# Fitting a minibinder to a leucine patch among acidic residues

The target is a response regulatory domain-containing protein from Nostocales. Its site is a mostly helical surface where leucines lie among aspartates and glutamates. The chemical problem is to cover the nonpolar side chains without stripping water from the charged ones and leaving them unpaired.

Target sequence: MTKQVNAQHTHSSFLPDISSRRILLVEDEPDITELLILLLEAEGAEVITFHDAETALAQIESLSPDILLCNVKLPHHDGHWLVKQLRLHSCSFLQHLPAIAITSYTRDFPMSLALNAGFDRCLSKIENLDELVSEIFELLADAP

Starting minibinder, 92 residues: SAEELIRRLEELIREGRANPGMDAEEFARRAEEIASPENVRPYSEALGFDFAAVVLNAIERRAEAAENLPDREAVEELIETLRKLLVILRAF

Predicted structure:
Amino acid sequence: MTKQVNAQHTHSSFLPDISSRRILLVEDEPDITELLILLLEAEGAEVITFHDAETALAQIESLSPDILLCNVKLPHHDGHWLVKQLRLHSCSFLQHLPAIAITSYTRDFPMSLALNAGFDRCLSKIENLDELVSEIFELLADAP
Amino acid sequence: SAEELIRRLEELIREGRANPGMDAEEFARRAEEIASPENVRPYSEALGFDFAAVVLNAIERRAEAAENLPDREAVEELIETLRKLLVILRAF
Repeated sequence: MTKQVNAQHTHSSFLPDISSRRILLVEDEPDITELLILLLEAEGAEVITFHDAETALAQIESLSPDILLCNVKLPHHDGHWLVKQLRLHSCSFLQHLPAIAITSYTRDFPMSLALNAGFDRCLSKIENLDELVSEIFELLADAP
Repeated sequence: SAEELIRRLEELIREGRANPGMDAEEFARRAEEIASPENVRPYSEALGFDFAAVVLNAIERRAEAAENLPDREAVEELIETLRKLLVILRAF
């Protein structure tokens, strides 16, 4: 009885909330792209997608996303290259843009390398994807 | 089965496209019945997270966002959500 304070309060009020956040997603595999869009839009986020690092870099400043989600393995330049370009960028917004590396379970891209390149977090698509929304929320909530 | 889940979603999309007067709330309810936790459970196990919850939340949130839209537009938005789901299901 006391556990049902009211019906309005029994749903997602205690879950991470990334609604209204603009997420820039860089991912080259179409089925993974659609999965990530579905996951993030289910939480109310706006998702803007690119399939390569160079195109994303060219547009990211004007798009003003709240956070970058970037696959490490990408055609031509990889996600490490992209985040390094952002951290060296003259625009303070891009220098400090929250960035999460999302990587396959291939062992070709160790987590320490992603963090050294300038990512704030690194998640495995295989092992950690269930934590993606909460990691985004925590990173944005802790941003100065 | 995966083939049956895909077939039922494809059929629902066709019905929504063929009927401009389809009620969006009923469309969403039918989508949730087809993509029930029991039907998507094998995918949740393969993906390593609660995919059924993600799917239901995506449908519910889209339906809520569409409450003030005409049914035609609301159904079109729900169809787009189902198309994303189909891309994922067909990859398995």

Binding has not been measured; every structure and outcome here is a computed prediction.

Each design makes one mutation in the binder and is compared with the parent, meaning the best design so far.

## Design 1: L47→V

What is your verdict on L47→V: tighter, looser or the same binding?

Prediction: Looser. This mutation in binder helix 3 shortens a nonpolar side chain and moves its branch next to the backbone. Neither the parent nor the variant can be placed reliably on the target, so contacts cannot explain the decline.

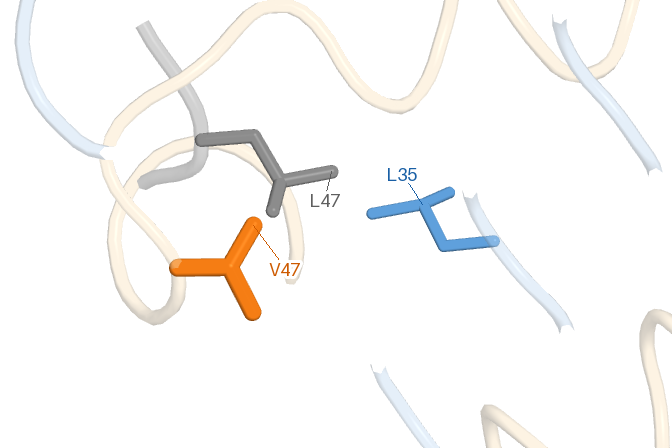
L47→V near target L35, with the old side chain in gray, the new one in orange and the target in blue. The close-ups each come from a single predicted structure, whose polar contacts are dashed; the discussion ignores those that don't recur across predictions.

## Design 2: G48→E

After G48→E, how well does the binder bind?

Prediction: Probably less well than before. Glutamate replaces a flexible glycine in a binder loop. It might restrict the loop or be repelled by the acidic site, but both designs lack a dependable binding position against which to check either idea.

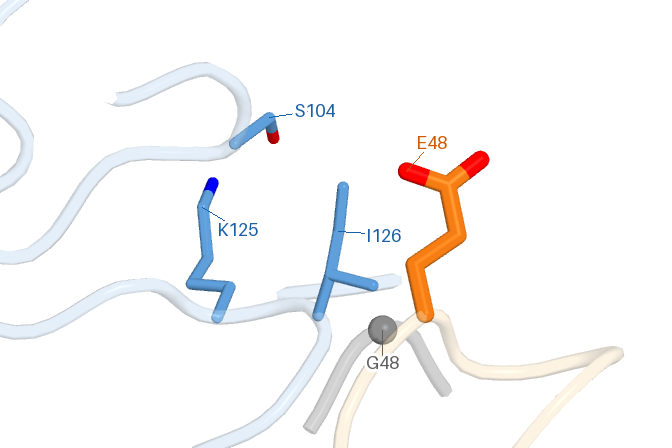
G48→E with target S104, K125 and I126, the old binder overlaid on the new pose.

## Design 3: F51→Y

Does F51→Y give stronger binding than the parent has?

Prediction: No, binding is expected to weaken. Tyrosine adds a hydroxyl to an aromatic ring in binder helix 4. Burying that group without a partner could be costly, though placement is uncertain both before and after. The starting design remains the parent.

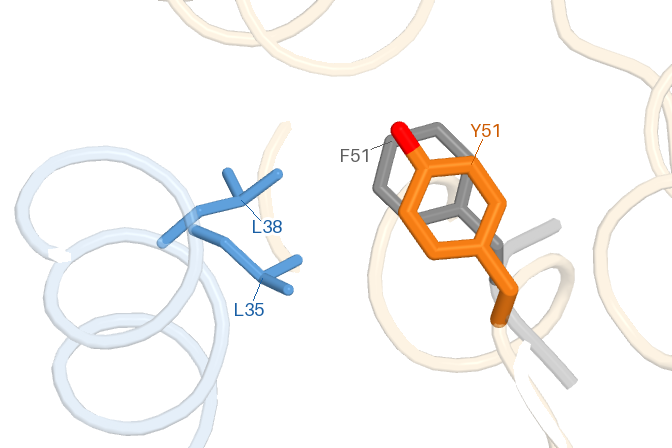
F51→Y with target L35 and L38.

## Design 4: L85→V

Would you say L85→V makes a better or a worse binder?

Prediction: A better binder. Where the parent has no reliable placement, this variant settles onto the target, with V85 in binder helix 5 against target L38. The shorter side chain may let the nonpolar surfaces fit together more easily. L85→V is carried forward.

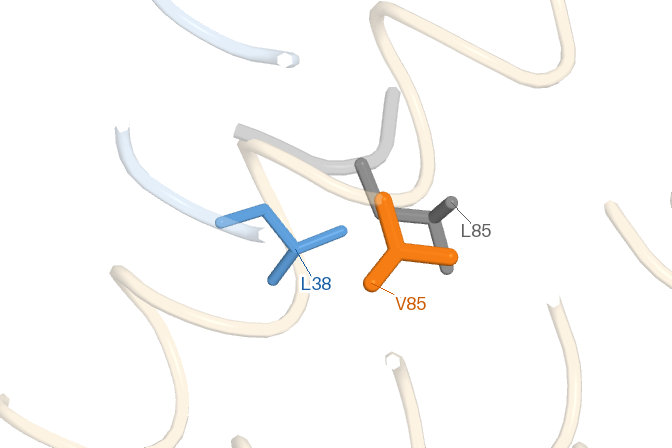
L85→V beside target L38.

## Design 5: V87→R

Tighter, looser or the same: what does V87→R do to binding?

Prediction: Much looser. In the parent, V87 of binder helix 5 rests against target D31 and E34. With arginine, the binder's position becomes uncertain. A positive charge might seem to suit these acids, but the long side chain probably does not fit where valine sits.

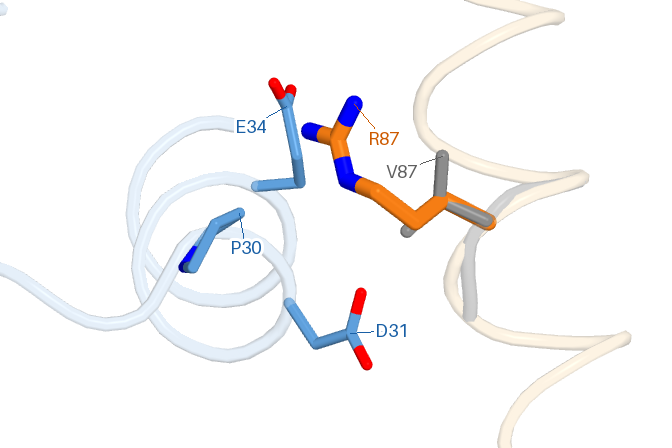
V87→R with target P30, D31 and E34, the variant overlaid on the parent's pose.

## Design 6: R61→S

How well does the binder hold on after R61→S?

Prediction: Probably far less well. R61, in binder helix 4, lies along target A42, E43 and G44 and hydrogen-bonds to the backbone of A42. The serine variant has no well-defined placement. Serine can also donate a hydrogen bond, but is presumably too short to make this one.

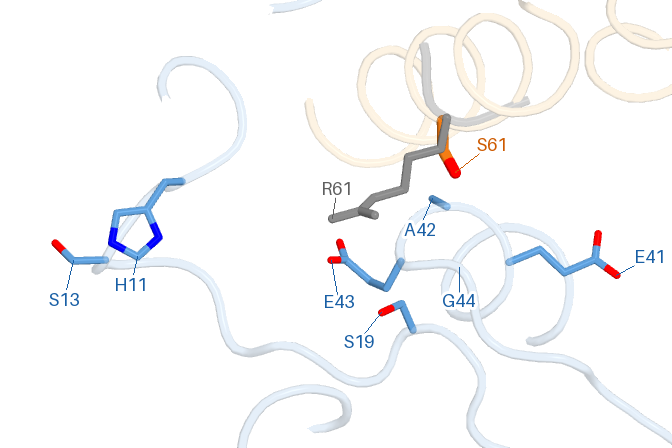
R61→S with target residues including E41, A42, E43 and G44.

## Design 7: R61→G

Does R61→G strengthen binding over the parent?

Prediction: No, modelled binding weakens greatly. Glycine removes the side chain that reaches target A42, E43 and G44, and the complex is no longer modelled with confidence. Its flexibility may also unsettle binder helix 4.

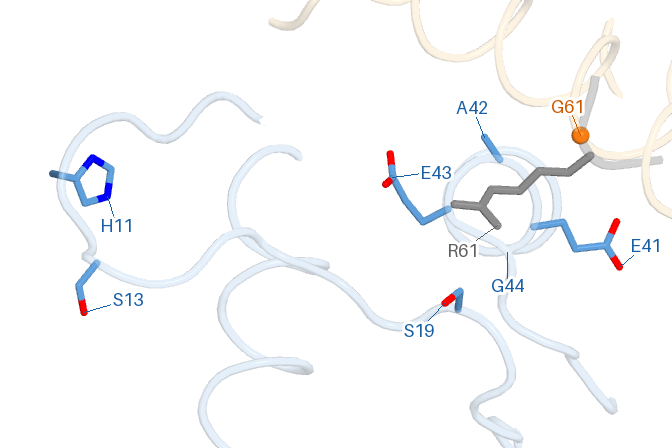
R61→G with the target stretch from E41 to G44 among the residues drawn.

## Design 8: R61→Y

Can you judge whether R61→Y makes the binder better or worse?

Prediction: Far worse. Tyrosine offers bulk and a hydrogen-bond donor, yet the parent's contacts with target A42 through G44 again give way to an uncertain arrangement. Taken with serine and glycine, this suggests that the position needs arginine's particular combination of reach, flexibility and a charged, hydrogen-bonding tip.

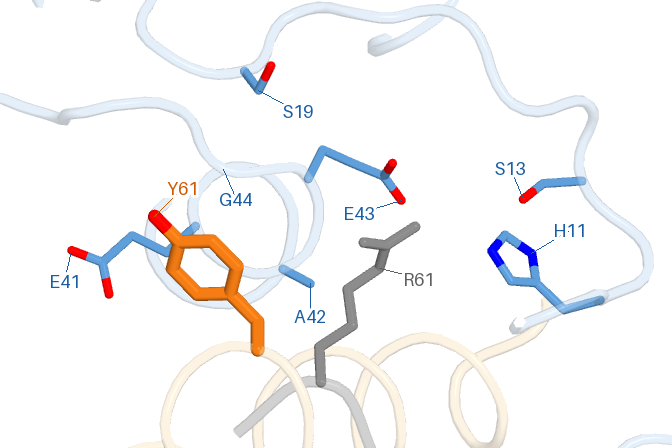
R61→Y with target residues including S19 and E41 through G44.

## Design 9: R83→K

What is your call on R83→K: tighter, looser or the same?

Prediction: About the same. R83 in binder helix 5 forms a salt bridge with target E34, whereas lysine makes no lasting contact. Elsewhere, binder L47 gains contact with target L35, binder I88 with target E34, and binder A91 with target D31. These gains may offset the lost bridge. The parent keeps R83.

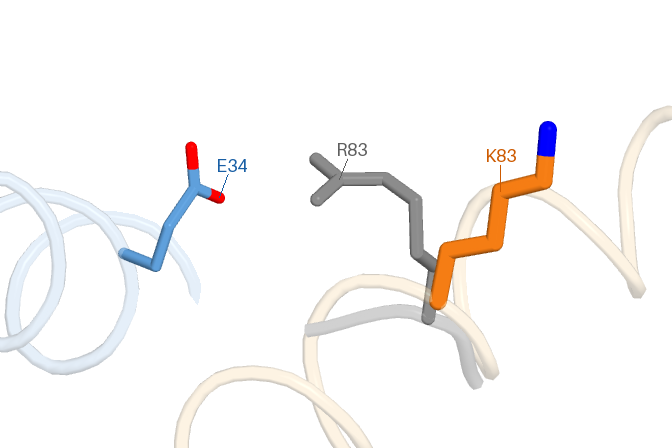
R83→K near target E34.

## Design 10: V54→A

With V54→A in place, how well does the binder bind?

Prediction: Probably less well. V54 in binder helix 4 nestles against target L38 and L39, while the alanine variant cannot be positioned reliably. Trimming valine's methyl groups likely leaves these leucines poorly covered.

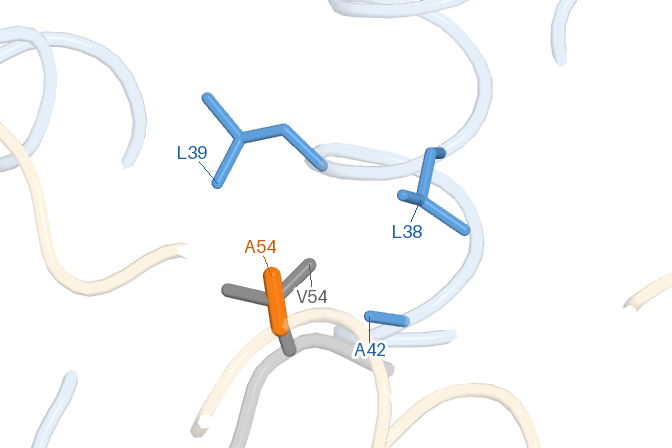
V54→A with target L38, L39 and A42.

## Design 11: I88→Y

Does I88→Y bring stronger binding than the parent's?

Prediction: No, binding is expected to be much weaker. I88 in binder helix 5 meets target L35 and L38. With tyrosine, no trustworthy arrangement emerges. A rigid ring with a polar tip is probably a poor match for the nonpolar space that isoleucine fills.

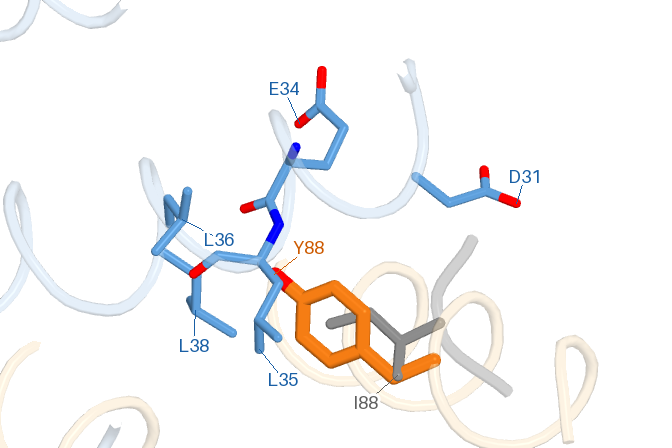
I88→Y with target D31, E34, L35, L36 and L38.

## Design 12: L56→R

Would you expect a better or a worse binder from L56→R?

Prediction: A far better binder. Neither leucine nor arginine at this position in binder helix 4 touches the target consistently, so direct contacts do not explain the gain. Elsewhere, binder I88 now reaches target E34, and binder A91 meets target D31. Added positive charge may suit the acidic target from a distance, or arginine may favor a slightly different seating of the helices. L56→R joins L85→V in the parent.

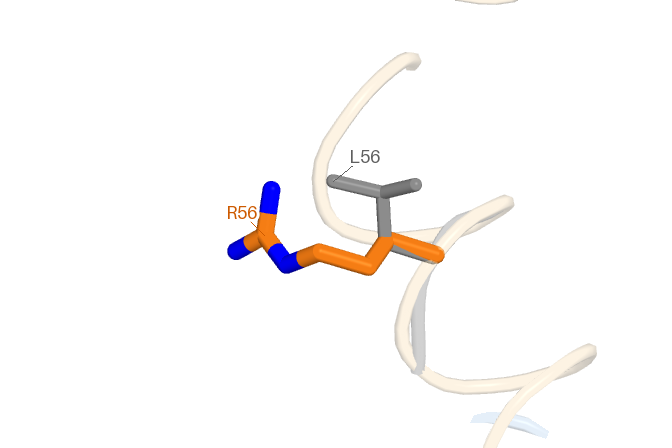
L56→R, with no target residue close enough to draw.

## Design 13: K84→F

Is binding tighter, looser or the same with K84→F?

Prediction: Much looser. K84 in binder helix 5 lies against target E34 and I37, and phenylalanine leaves the binder's placement in doubt. Lysine offers a flexible carbon chain to the isoleucine and a positive charge near the glutamate. A stiff, uncharged ring probably cannot serve both.

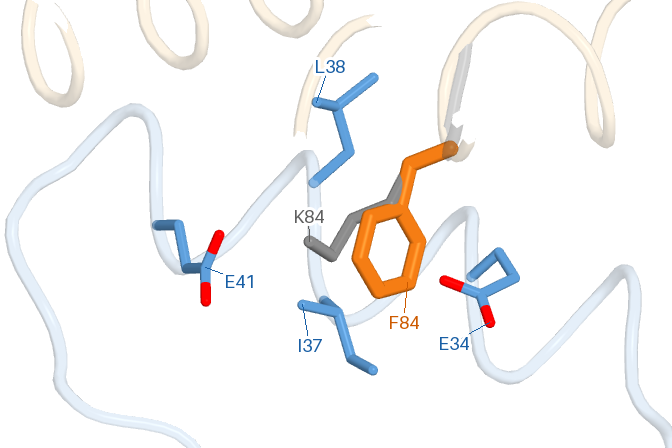
K84→F with target E34, I37, L38 and E41, the variant overlaid on the parent's pose.

## Design 14: A91→N

How well does the binder bind once it carries A91→N?

Prediction: Probably far less well. A91, near the end of binder helix 5, touches target D31. Asparagine keeps that contact and adds a hydrogen bond to D31, but binder I88 loses touch with target E34. The larger side chain may nudge the helix away, and a hydrogen bond gains little if it merely replaces one to water.

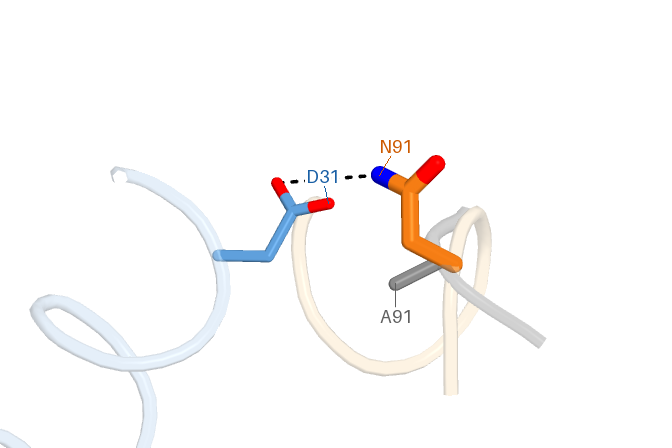
A91→N beside target D31.

## Design 15: K84→R

Does K84→R make binding stronger than in the parent?

Prediction: Yes, stronger binding is expected. Arginine keeps lysine's contacts with target E34 and I37, reaches target L38 and forms a salt bridge with E34. Binder R61 also gains a hydrogen bond to the backbone of target E43. Set beside phenylalanine, this suggests that a long, flexible, positive side chain suits the boundary between acidic and nonpolar residues. K84→R is carried forward.

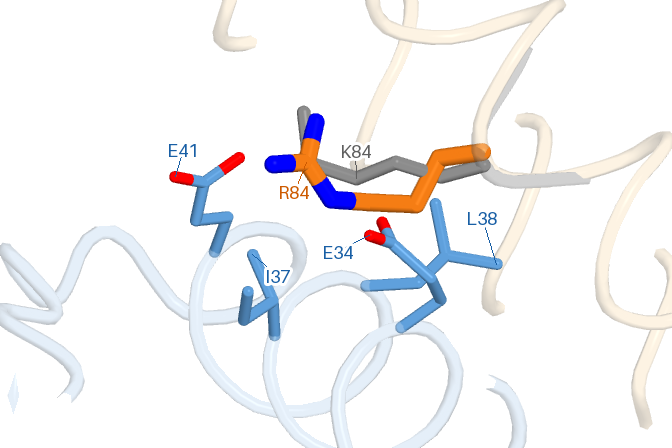
K84→R with target E34, I37, L38 and E41.

## Design 16: D23→S

In your assessment, does D23→S give a better or a worse binder?

Prediction: Neither; it stays comparable. This binder loop position has no persistent contact with the target as either aspartate or serine, which fits the lack of effect. The parent keeps D23.

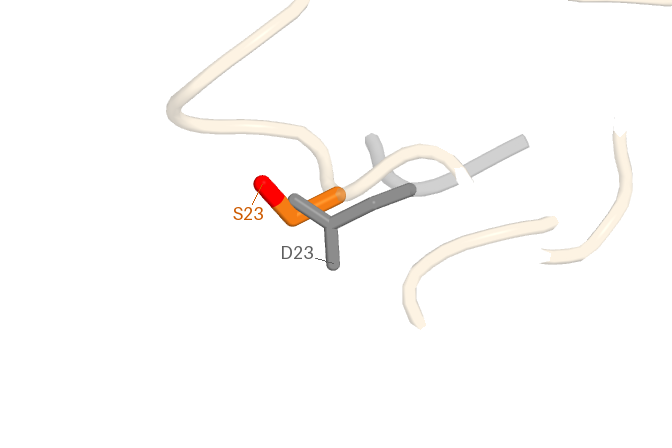
D23→S, with no target residue near enough to show.

## Design 17: A91→L

What is your verdict on A91→L: tighter, looser or the same?

Prediction: Looser. Leucine touches target D31 as alanine does, but contacts fall away elsewhere. Binder I88 parts from target E34, binder R84 parts from target L38, and binder R61 loses its hydrogen bond to the backbone of target E43. Since polar asparagine and nonpolar leucine both fare worse than alanine, size is the likely problem. The parent keeps A91.

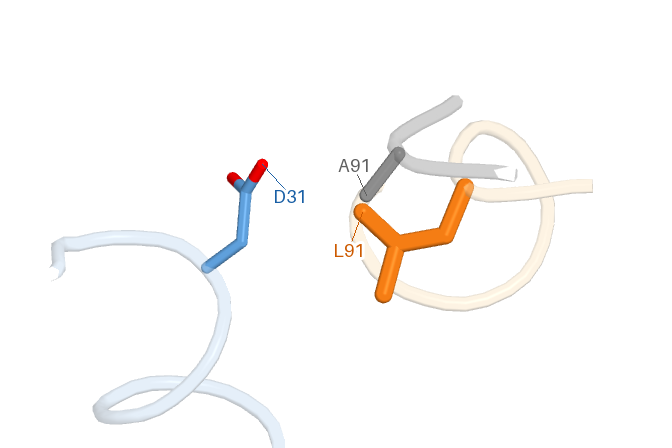
A91→L beside target D31.

## The best design

Design 15 ranks highest. It carries L56→R, K84→R and L85→V, and is predicted to bind far better than the starting design, with a confidently modelled interface.

Final sequence: SAEELIRRLEELIREGRANPGMDAEEFARRAEEIASPENVRPYSEALGFDFAAVVRNAIERRAEAAENLPDREAVEELIETLRRVLVILRAF

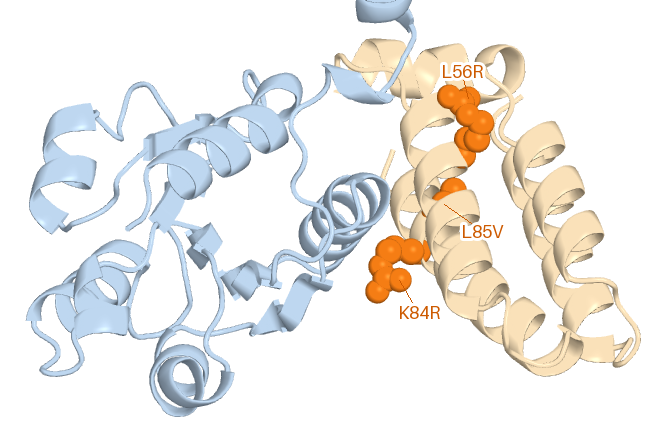
The whole final complex, with the target in pale blue, the binder in pale orange and the side chains that differ from the start as orange spheres.

## What this target wants from a binder

The predictions favor a closely fitted nonpolar center on binder helices 4 and 5. Binder F51, V54, A58, V85 and I88 gather around target L38, while binder F49 reaches from a loop to target L39, L129 and D130. Size appears to matter in both directions: valine outranks leucine at binder position 85 and alanine at 54, and isoleucine far outranks tyrosine at 88.

Around that center, the predictions favor long, positive side chains. Binder R61 hydrogen-bonds to the target backbone at A42 and E43, and every replacement tried is far worse. Binder R84 and R83 pair with target E34, although lysine serves about as well at 83. Binder R62 pairs with target E41, a contact no mutation tests. Arginine is also strongly preferred to leucine at binder position 56, despite making no steady contact.

Near target D31, the predictions favor compact binder residues: valine at 87 and alanine at 91. They argue against adding bulk there, even for a complementary charge or a hydrogen bond, and against placing aromatic rings at binder positions 61, 84 or 88.